The target is a heme-binding protein from Pseudomonas.

Target sequence: MLQWQRFIAVGTPILIQRDTRVGPHNADAARRKAYTALSTKTATRLLAEKARQNPEAANLNTLPELLLLGGGVPLYEGDALVGAFGVAGAGGAAQDEQCATEAALAIGLKTNP

Starting minibinder: QEEELAEKLYEVIRNLYEKSSDAIVFNIPKEGGSKRLRRILEKLASSDDPDIRIQASEEFLRSLQ

A model of the two together, with the target as the first chain:
């Protein structure tokens, strides 16, 4: 089986939420943003930008596991991809991404190699 | 050292929730990830803070053994 016939299998999600009353749509969005960033090795805001500018990249929007909306970032330790972080509910795609980036940097990780 | 980083991550998450963040997800690859990051997340997942609900998959928790 060629590895390019599907995304590389992603790991195990860890959901952290403020309160059980948090809307399930934001929990699902954060999960899909982390999944997307891990699978593509790309911040989901940047991926959304690429999809708007390139019709072939726009096909990624048809994959139900992905969410091309800012707030997901890959996590790097040096040049090694070690995980991904997704945030939803911080007030918009740019603010979601800023929060994700701040969390990564606080523990010594980068969001690009 | 990992305990200090877990405390820093916890504080960052608390500050993010002050900015009205609703949900935060880490996704860690089954292979090729960081054992240090996994241990940091394990300590975070063990938190009993009533203001933060941490739901880790059974697969992740078993992978830390």
């Amino acid at each position: 089986m060629l590895q390019w016939q599907r995304f590389i299998a992603v790991g195990t999600p860890i959901l952290i939420q403020r309160d059980t009353r948090v809307g399930p749509h934001n929990a699902d969005a954060a999960r899909r943003k982390a999944y997307t960033a891990l699978s593509t090795k790309t911040a989901t805001r940047l991926l959304a930008e690429k999809a708007r500018q390139n019709p072939e990249a726009a096909n990624l929007n048809t994959l139900p596991e992905l969410l091309l909306l800012g707030g997901g970032v890959p996590l790097y330790e040096g040049d090694a991809l070690v995980g991904a972080f997704g945030v939803a509910g911080a007030g918009g795609a740019a603010q979601d991404e800023q929060c994700a980036t701040e969390a990564a940097l606080a523990i010594g990780l980068k969001t690009n190699p | 050292q990992e305990e200090e980083l877990a405390e820093k991550l916890y504080e960052v998450i608390r500050n993010l929730y002050e900015k009205s963040s609703d949900a935060i997800v880490f996704n860690i690859p089954k292979e090729g990830g960081s054992k240090r990051l996994r241990r940091i997340l394990e300590k975070l997942a063990s938190s009993d803070d009533p203001d933060i609900r941490i739901q880790a998959s059974e697969e992740f928790l078993r992978s830390l053994q």

All structures and outcomes here come from computation, and none was measured experimentally.

## Round 1

Problem: How does P29E+G33L+S34F+R36H, spanning the binder's first strand to its second helix, compare with the starting design, the initial reference?

Solution: It is computed to be unfavorable and is dropped. In the reference, binder Pro29 and Ser34 touch target Val82, while binder Ser34 and Arg36 hold target Glu77 through a hydrogen bond and a salt bridge. Losing these polar partners may matter, but the variant cannot be placed reliably.

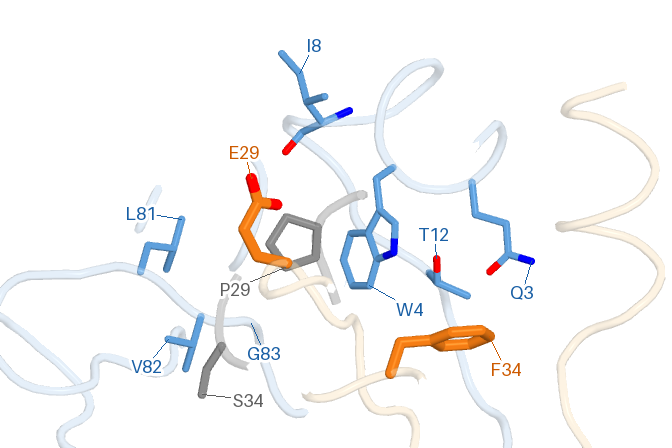
P29E and S34F near target Leu81 and Val82, with old side chains gray, new ones orange and target residues blue. Throughout, dashed lines are the polar contacts of just the one model drawn; the text counts only contacts that most of the models share.

## Round 2

Problem: What does D22H+I24V+F26M+R36K do?

Solution: The computed effect is neutral, so the reference stands. Binder Val24 and Met26 still cover target Phe85, suggesting that it accepts various hydrophobic partners. Several backbone hydrogen bonds and the salt bridge to target Glu77 disappear, perhaps offset by new contacts with target Ile107.

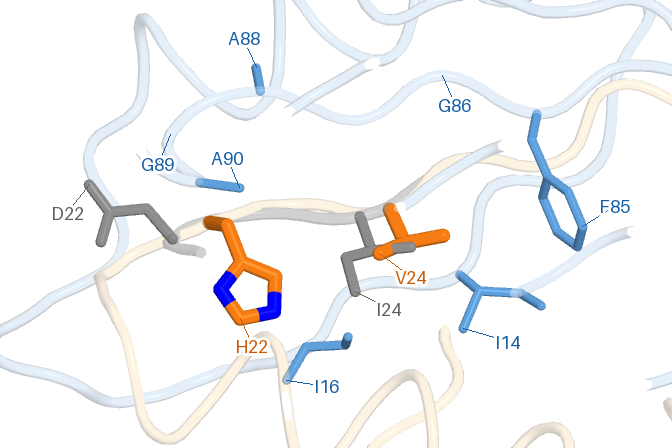
I24V and D22H beside target Ile16, Phe85 and Gly89.

## Round 3

Problem: How does Y17F+I24R+F26P, in the first helix and strand, fare?

Solution: Computed to be strongly unfavorable, it is discarded. Binder Phe26 ordinarily lies against target Phe85 and pairs with the backbone of target Ile14. Proline lacks both the aromatic ring and the backbone NH, a plausible cause, although no dependable model shows it.

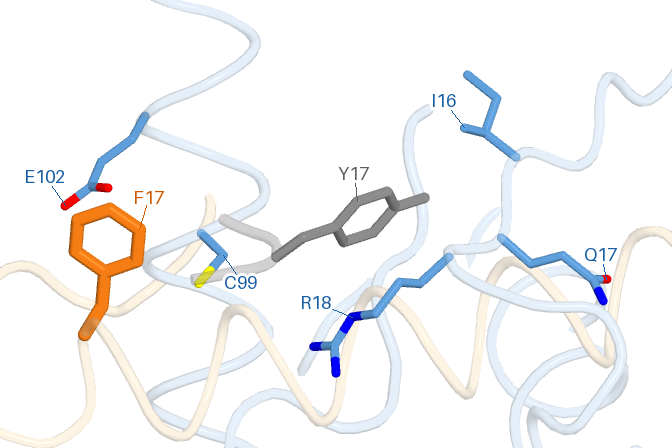
Y17F overlaid on the reference pose, near target Ile16, Gln17 and Arg18.

## Round 4

Problem: What follows from L16K+D22F+I52S?

Solution: This set is computed to be highly unfavorable and is not kept. In the reference, binder Leu16 meets target Cys99, and binder Asp22 hydrogen-bonds to target Asn26. The new arrangement is uncertain, but charge at a nonpolar contact and a ring at a polar one could both be costly.

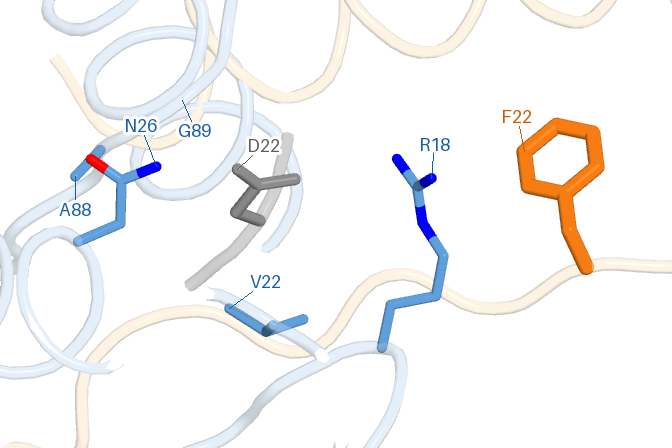
D22F superimposed on the reference pose, near target Arg18, Val22 and Asn26.

## Round 5

Problem: How does the binder respond to L9R+S21I+A23P+I52V?

Solution: The changes are computed to be strongly unfavorable, and the reference stays. Binder Leu9 had a hydrophobic partner in target Ile107, and binder Ala23 a backbone hydrogen bond with target Ala88. Arginine and proline could disrupt these, though the variant's position is unresolved.

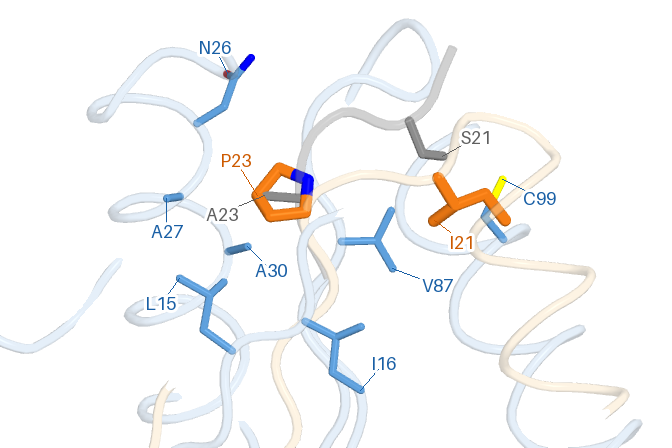
A23P and S21I among target Asn26, Ala27 and Val87.

## Round 6

Problem: What comes of D22N+I24L+K30E, in and around the first strand?

Solution: It is computed to make little difference and is not adopted. Binder Leu24 preserves isoleucine's contacts with target Ile16, Phe85 and Val87, as suits a similar hydrophobe. Binder Asn22 loses aspartate's hydrogen bonds, so these appear dispensable here, and binder Glu30 touches target Val10 instead of Gly11.

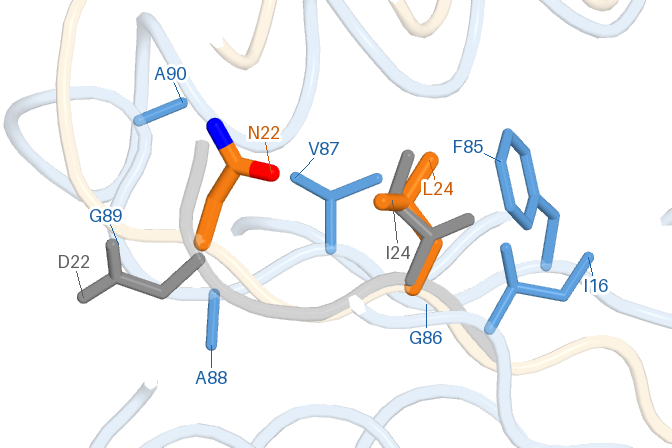
I24L and D22N beside target Phe85, Val87 and Gly89.

## Round 7

Problem: What is the effect of I13V+S21A+R53E+E59Q?

Solution: The set is computed to be neutral, leaving the reference in place. The shorter binder Val13 nearly loses target Ile16, while binder Ala21 meets target Ala90 and binder Glu53 adds a hydrogen bond to target Gln17. Gains and losses may cancel.

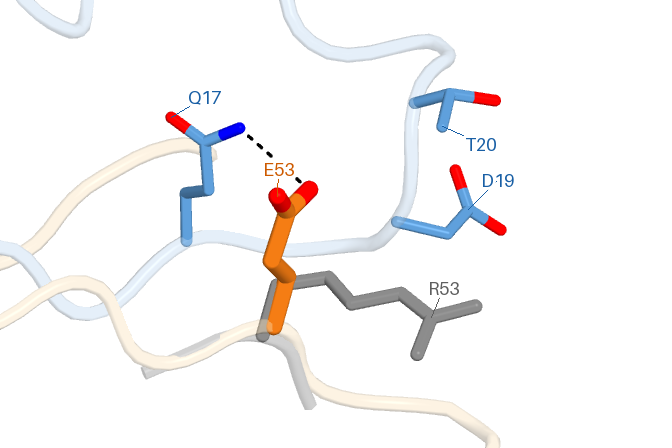
R53E with target Gln17, Asp19 and Thr20.

## Round 8

Problem: How does S20Q+L44Q+E59G compare?

Solution: It is computed to be unfavorable and is set aside. Binder Ser20 and Glu59 only graze the target, whereas binder Leu44 rests on target Ile16. With no trustworthy structure, a polar group at that contact and a flexible glycine in the third helix both remain suspects.

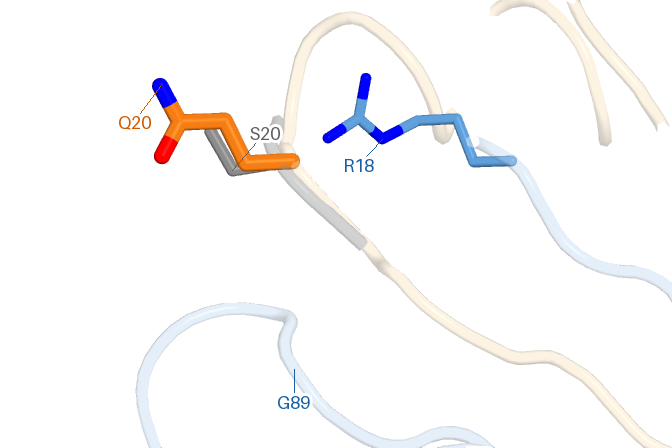
S20Q near target Arg18 and Gly89.

## Round 9

Problem: What happens with K19E+I54E+E59L?

Solution: The result is computed to be unfavorable, so the reference holds. Binder Lys19 formed a salt bridge with target Glu102, and binder Ile54 covered target Ile16. Glutamates could bring repulsion at the first site and buried charge at the second, though their placement is uncertain.

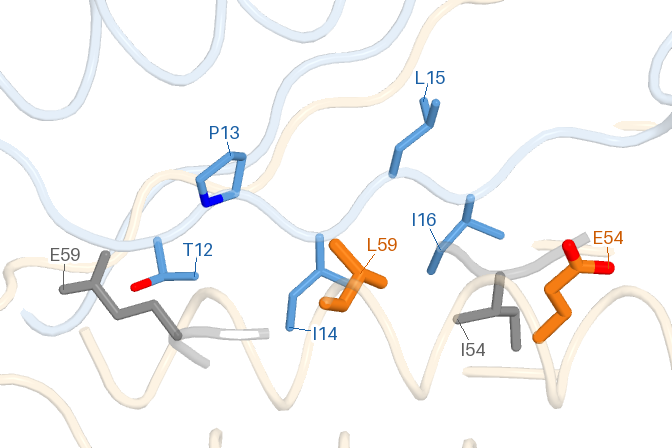
E59L and I54E overlaid on the reference pose, along target Thr12 to Ile16.

## Round 10

Problem: Where does D22E+I24V+G32S+L37I leave the design?

Solution: Computed to be unfavorable, the set is dropped. Binder Leu37 had touched target Val82 and Leu109, and binder Asp22 target Asn26. Valine at binder position 24 and other replacements at 22 appeared in neutral sets, and without a reliable model the contacts do not explain this result.

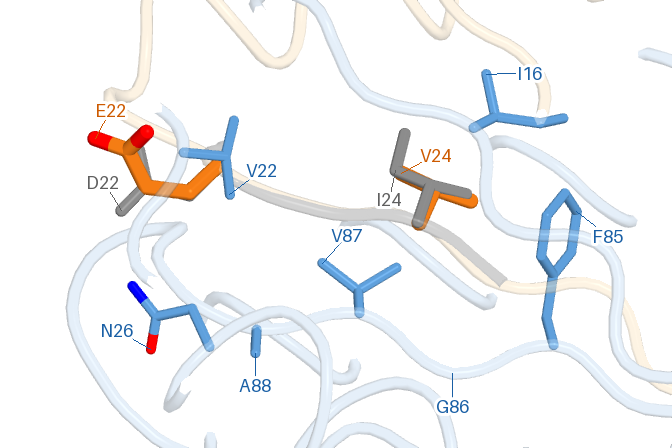
D22E and I24V near target Asn26, Phe85 and Val87.

## Round 11

Problem: How does L9V+V12N+Y17F+S21D, mostly in the first helix, perform?

Solution: It is computed to be unfavorable and goes no further. Binder Leu9 and Val12 normally lean on target Ile107 and Ala103. Smaller or more polar side chains may cover this nonpolar helix face poorly, but the variant has no clear placement.

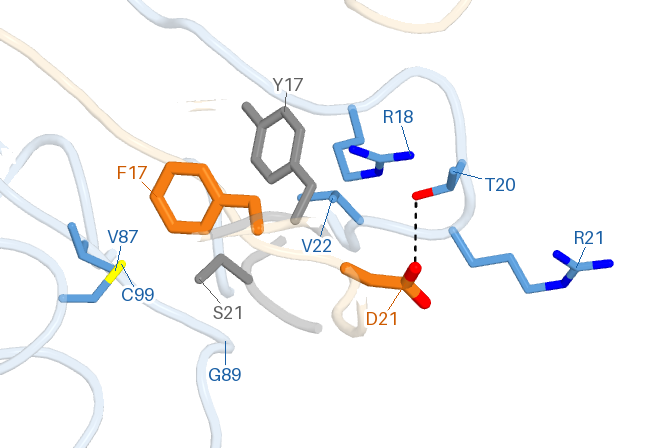
Y17F and S21D near target Arg18, Val87 and Gly89.

## Round 12

Problem: What does S21P+I24R+V25F+I28E, mostly in the first strand, do?

Solution: It is computed to be strongly favorable and becomes the reference. The pose shifts, with the strand's pairing sliding by one residue. Binder Phe25 takes over from Ile24, bonding to the backbone of target Ile16 and covering target Phe85 and Val87, and it also reaches target Ala103.

Binder Arg24 now hydrogen-bonds to target Gln17 and Thr20. Binder Glu28 pairs with the backbone of target Ala84, while binder Pro21 makes no lasting contact. The new alignment plausibly gives the ring a hydrophobic seat and arginine polar partners, but no change is tested alone.

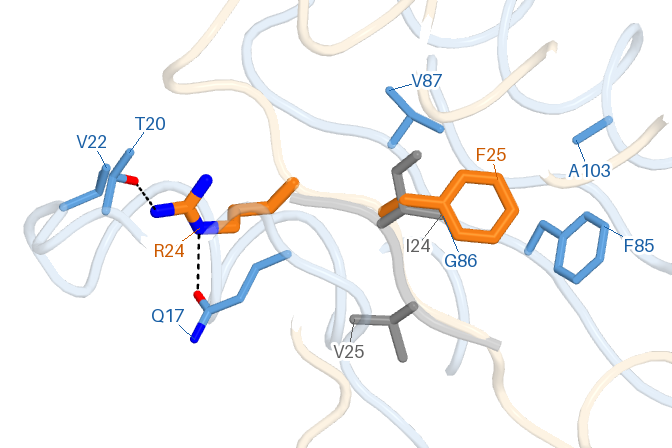
I24R and V25F with target Gln17, Thr20, Phe85 and Val87.

## Round 13

Problem: How does L16S+F25I+E28P compare with this reference?

Solution: The trio is computed to be highly unfavorable and is discarded, with no dependable structure. Serine probably weakens binder Leu16's contact with target Ala90 and Cys99, isoleucine may underfill binder Phe25's site, and proline could break backbone pairing with target Ala84.

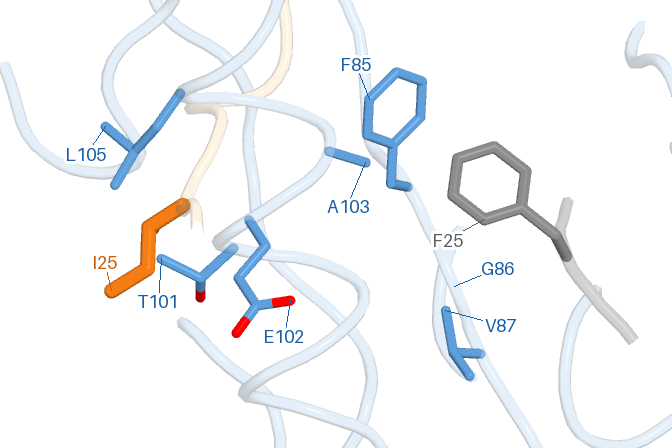
F25I overlaid on the reference pose, near target Phe85, Val87 and Ala103.

## Round 14

Problem: What results from V12A+F25Q+F26Y?

Solution: It is computed to be strongly unfavorable, so the reference remains. Binder Val12 and Phe25 both touched target Ala103, and binder Phe26 lay against target Leu15 and Ala30. Less bulk and more polarity probably suit these nonpolar surfaces badly, although the new contacts are unknown.

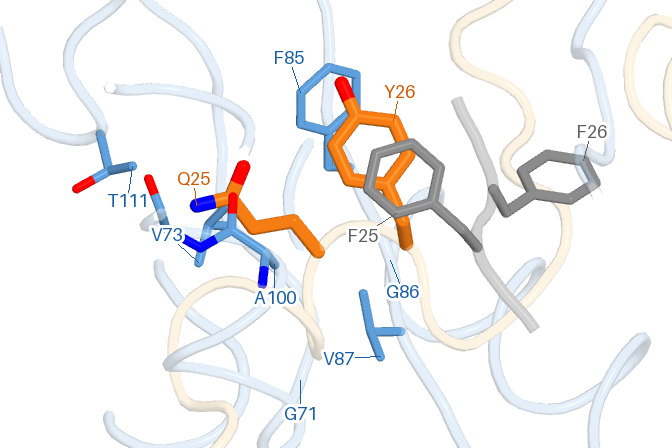
F26Y and F25Q superimposed on the reference pose, near target Phe85, Gly86 and Val87.

## Round 15

Problem: How does F26P+A45I+L64V fare?

Solution: Computed to be very unfavorable, it is not retained. Binder Ala45 had no stable contact, and binder Leu64 touched target Pro24. Binder Phe26 paired with the backbone of target Gly86, so proline is again a likely culprit, though the complex cannot be modelled with confidence.

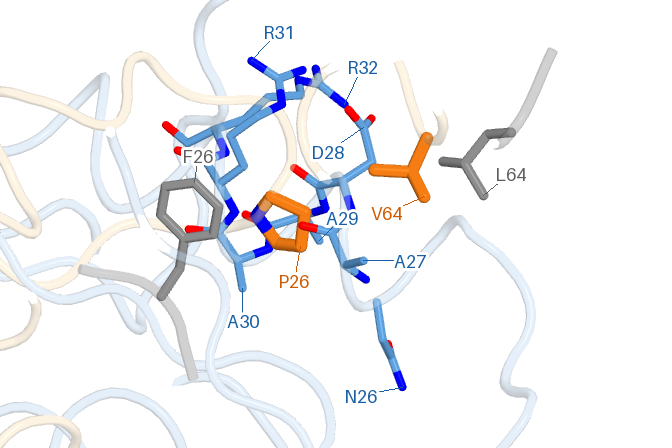
F26P and L64V overlaid on the reference pose, by target Asn26 to Arg32.

## Round 16

Problem: What is the outcome of L5Q+R24F+K30R+L44V?

Solution: The set is computed to be strongly unfavorable and is dropped. The pose shifts, and binder Phe24 takes the site on target Phe85 and Val87 that binder Phe25 held. Arginine's hydrogen bonds to target Gln17 and Thr20 vanish, as does binder position 30's pairing with target Val82. A hydrophobe at 24 seems to restore the earlier strand alignment.

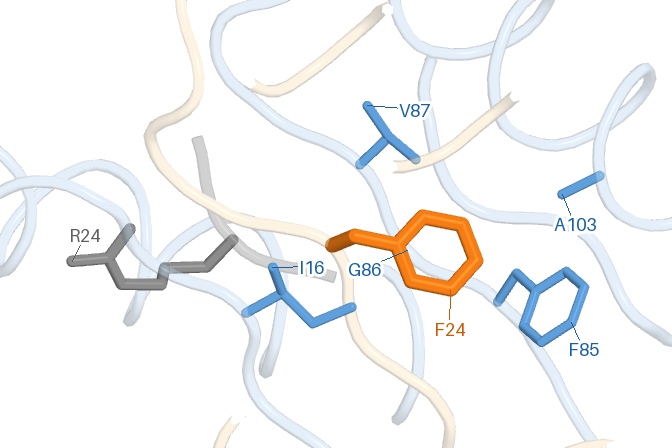
R24F near target Ile16, Phe85 and Val87, with the old binder overlaid on the new pose.

## Round 17

Problem: What does Y17F+N27I+P29L bring?

Solution: It is computed to be favorable and becomes the reference. Binder Ile27 keeps asparagine's contacts and adds nonpolar packing against target Ile14. Binder Leu29, which has the NH that proline lacks, gains a backbone hydrogen bond with target Thr12. Binder Phe17 trades a hydrogen bond to target Ile16 for packing. Better strand pairing and coverage may explain the gain, but the credit cannot be divided.

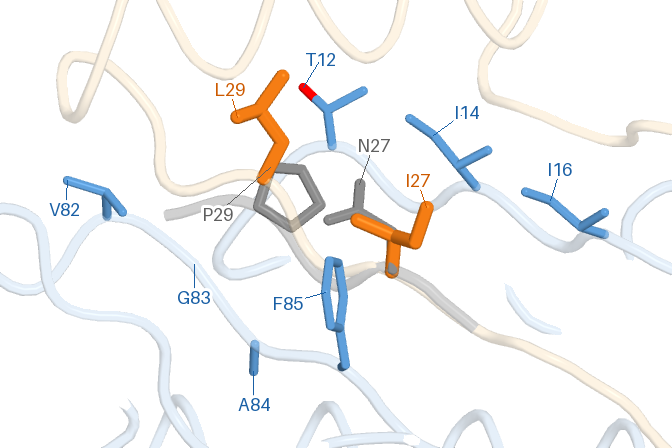
N27I and P29L beside target Thr12, Ile14 and Phe85.

## What the target wants

The best design carries S21P+I24R+V25F+I28E and Y17F+N27I+P29L. It is computed to be far more favorable than the start, with a confidently predicted interface.

Final sequence: QEEELAEKLYEVIRNLFEKSPDARFFIELKEGGSKRLRRILEKLASSDDPDIRIQASEEFLRSLQ

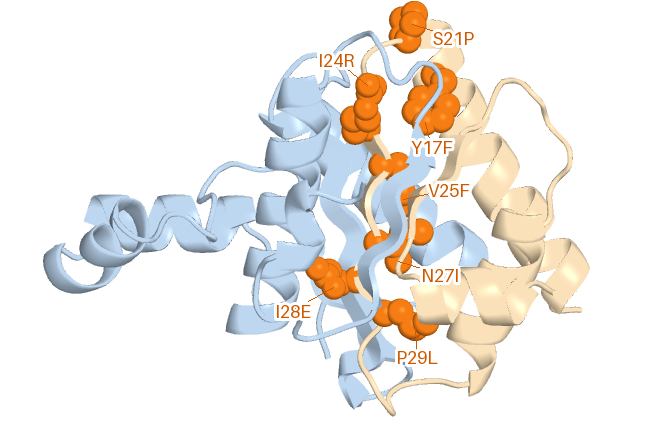
The final complex, with the target pale blue, the binder pale orange and side chains that differ from the start as orange spheres.

The predictions favor a binder strand, positions 24 to 29, whose backbone pairs with two target strands, Thr12 to Ile16 and Ala84 to Ala88. Along it, they favor arginine at 24 for target Gln17, phenylalanine at 25 for target Phe85 and Val87, phenylalanine at 26 for target Leu15 and Ala30, and aliphatic side chains at 27 and 29.

Around that strand, the best model keeps hydrophobic binder residues 9, 12 and 16 against the target helix from Cys99 to Ile107. Nonpolar binder residues 17, 44 and 54 cover target Ile16, and binder Ser34 and Arg36 supply polar partners for target Glu77.

The predictions disfavor sets that put proline at binder position 23, 26 or 28, make the hydrophobic contacts polar or charged, or replace binder Arg24 with phenylalanine. Because every round combines changes, these preferences for single positions remain inferences.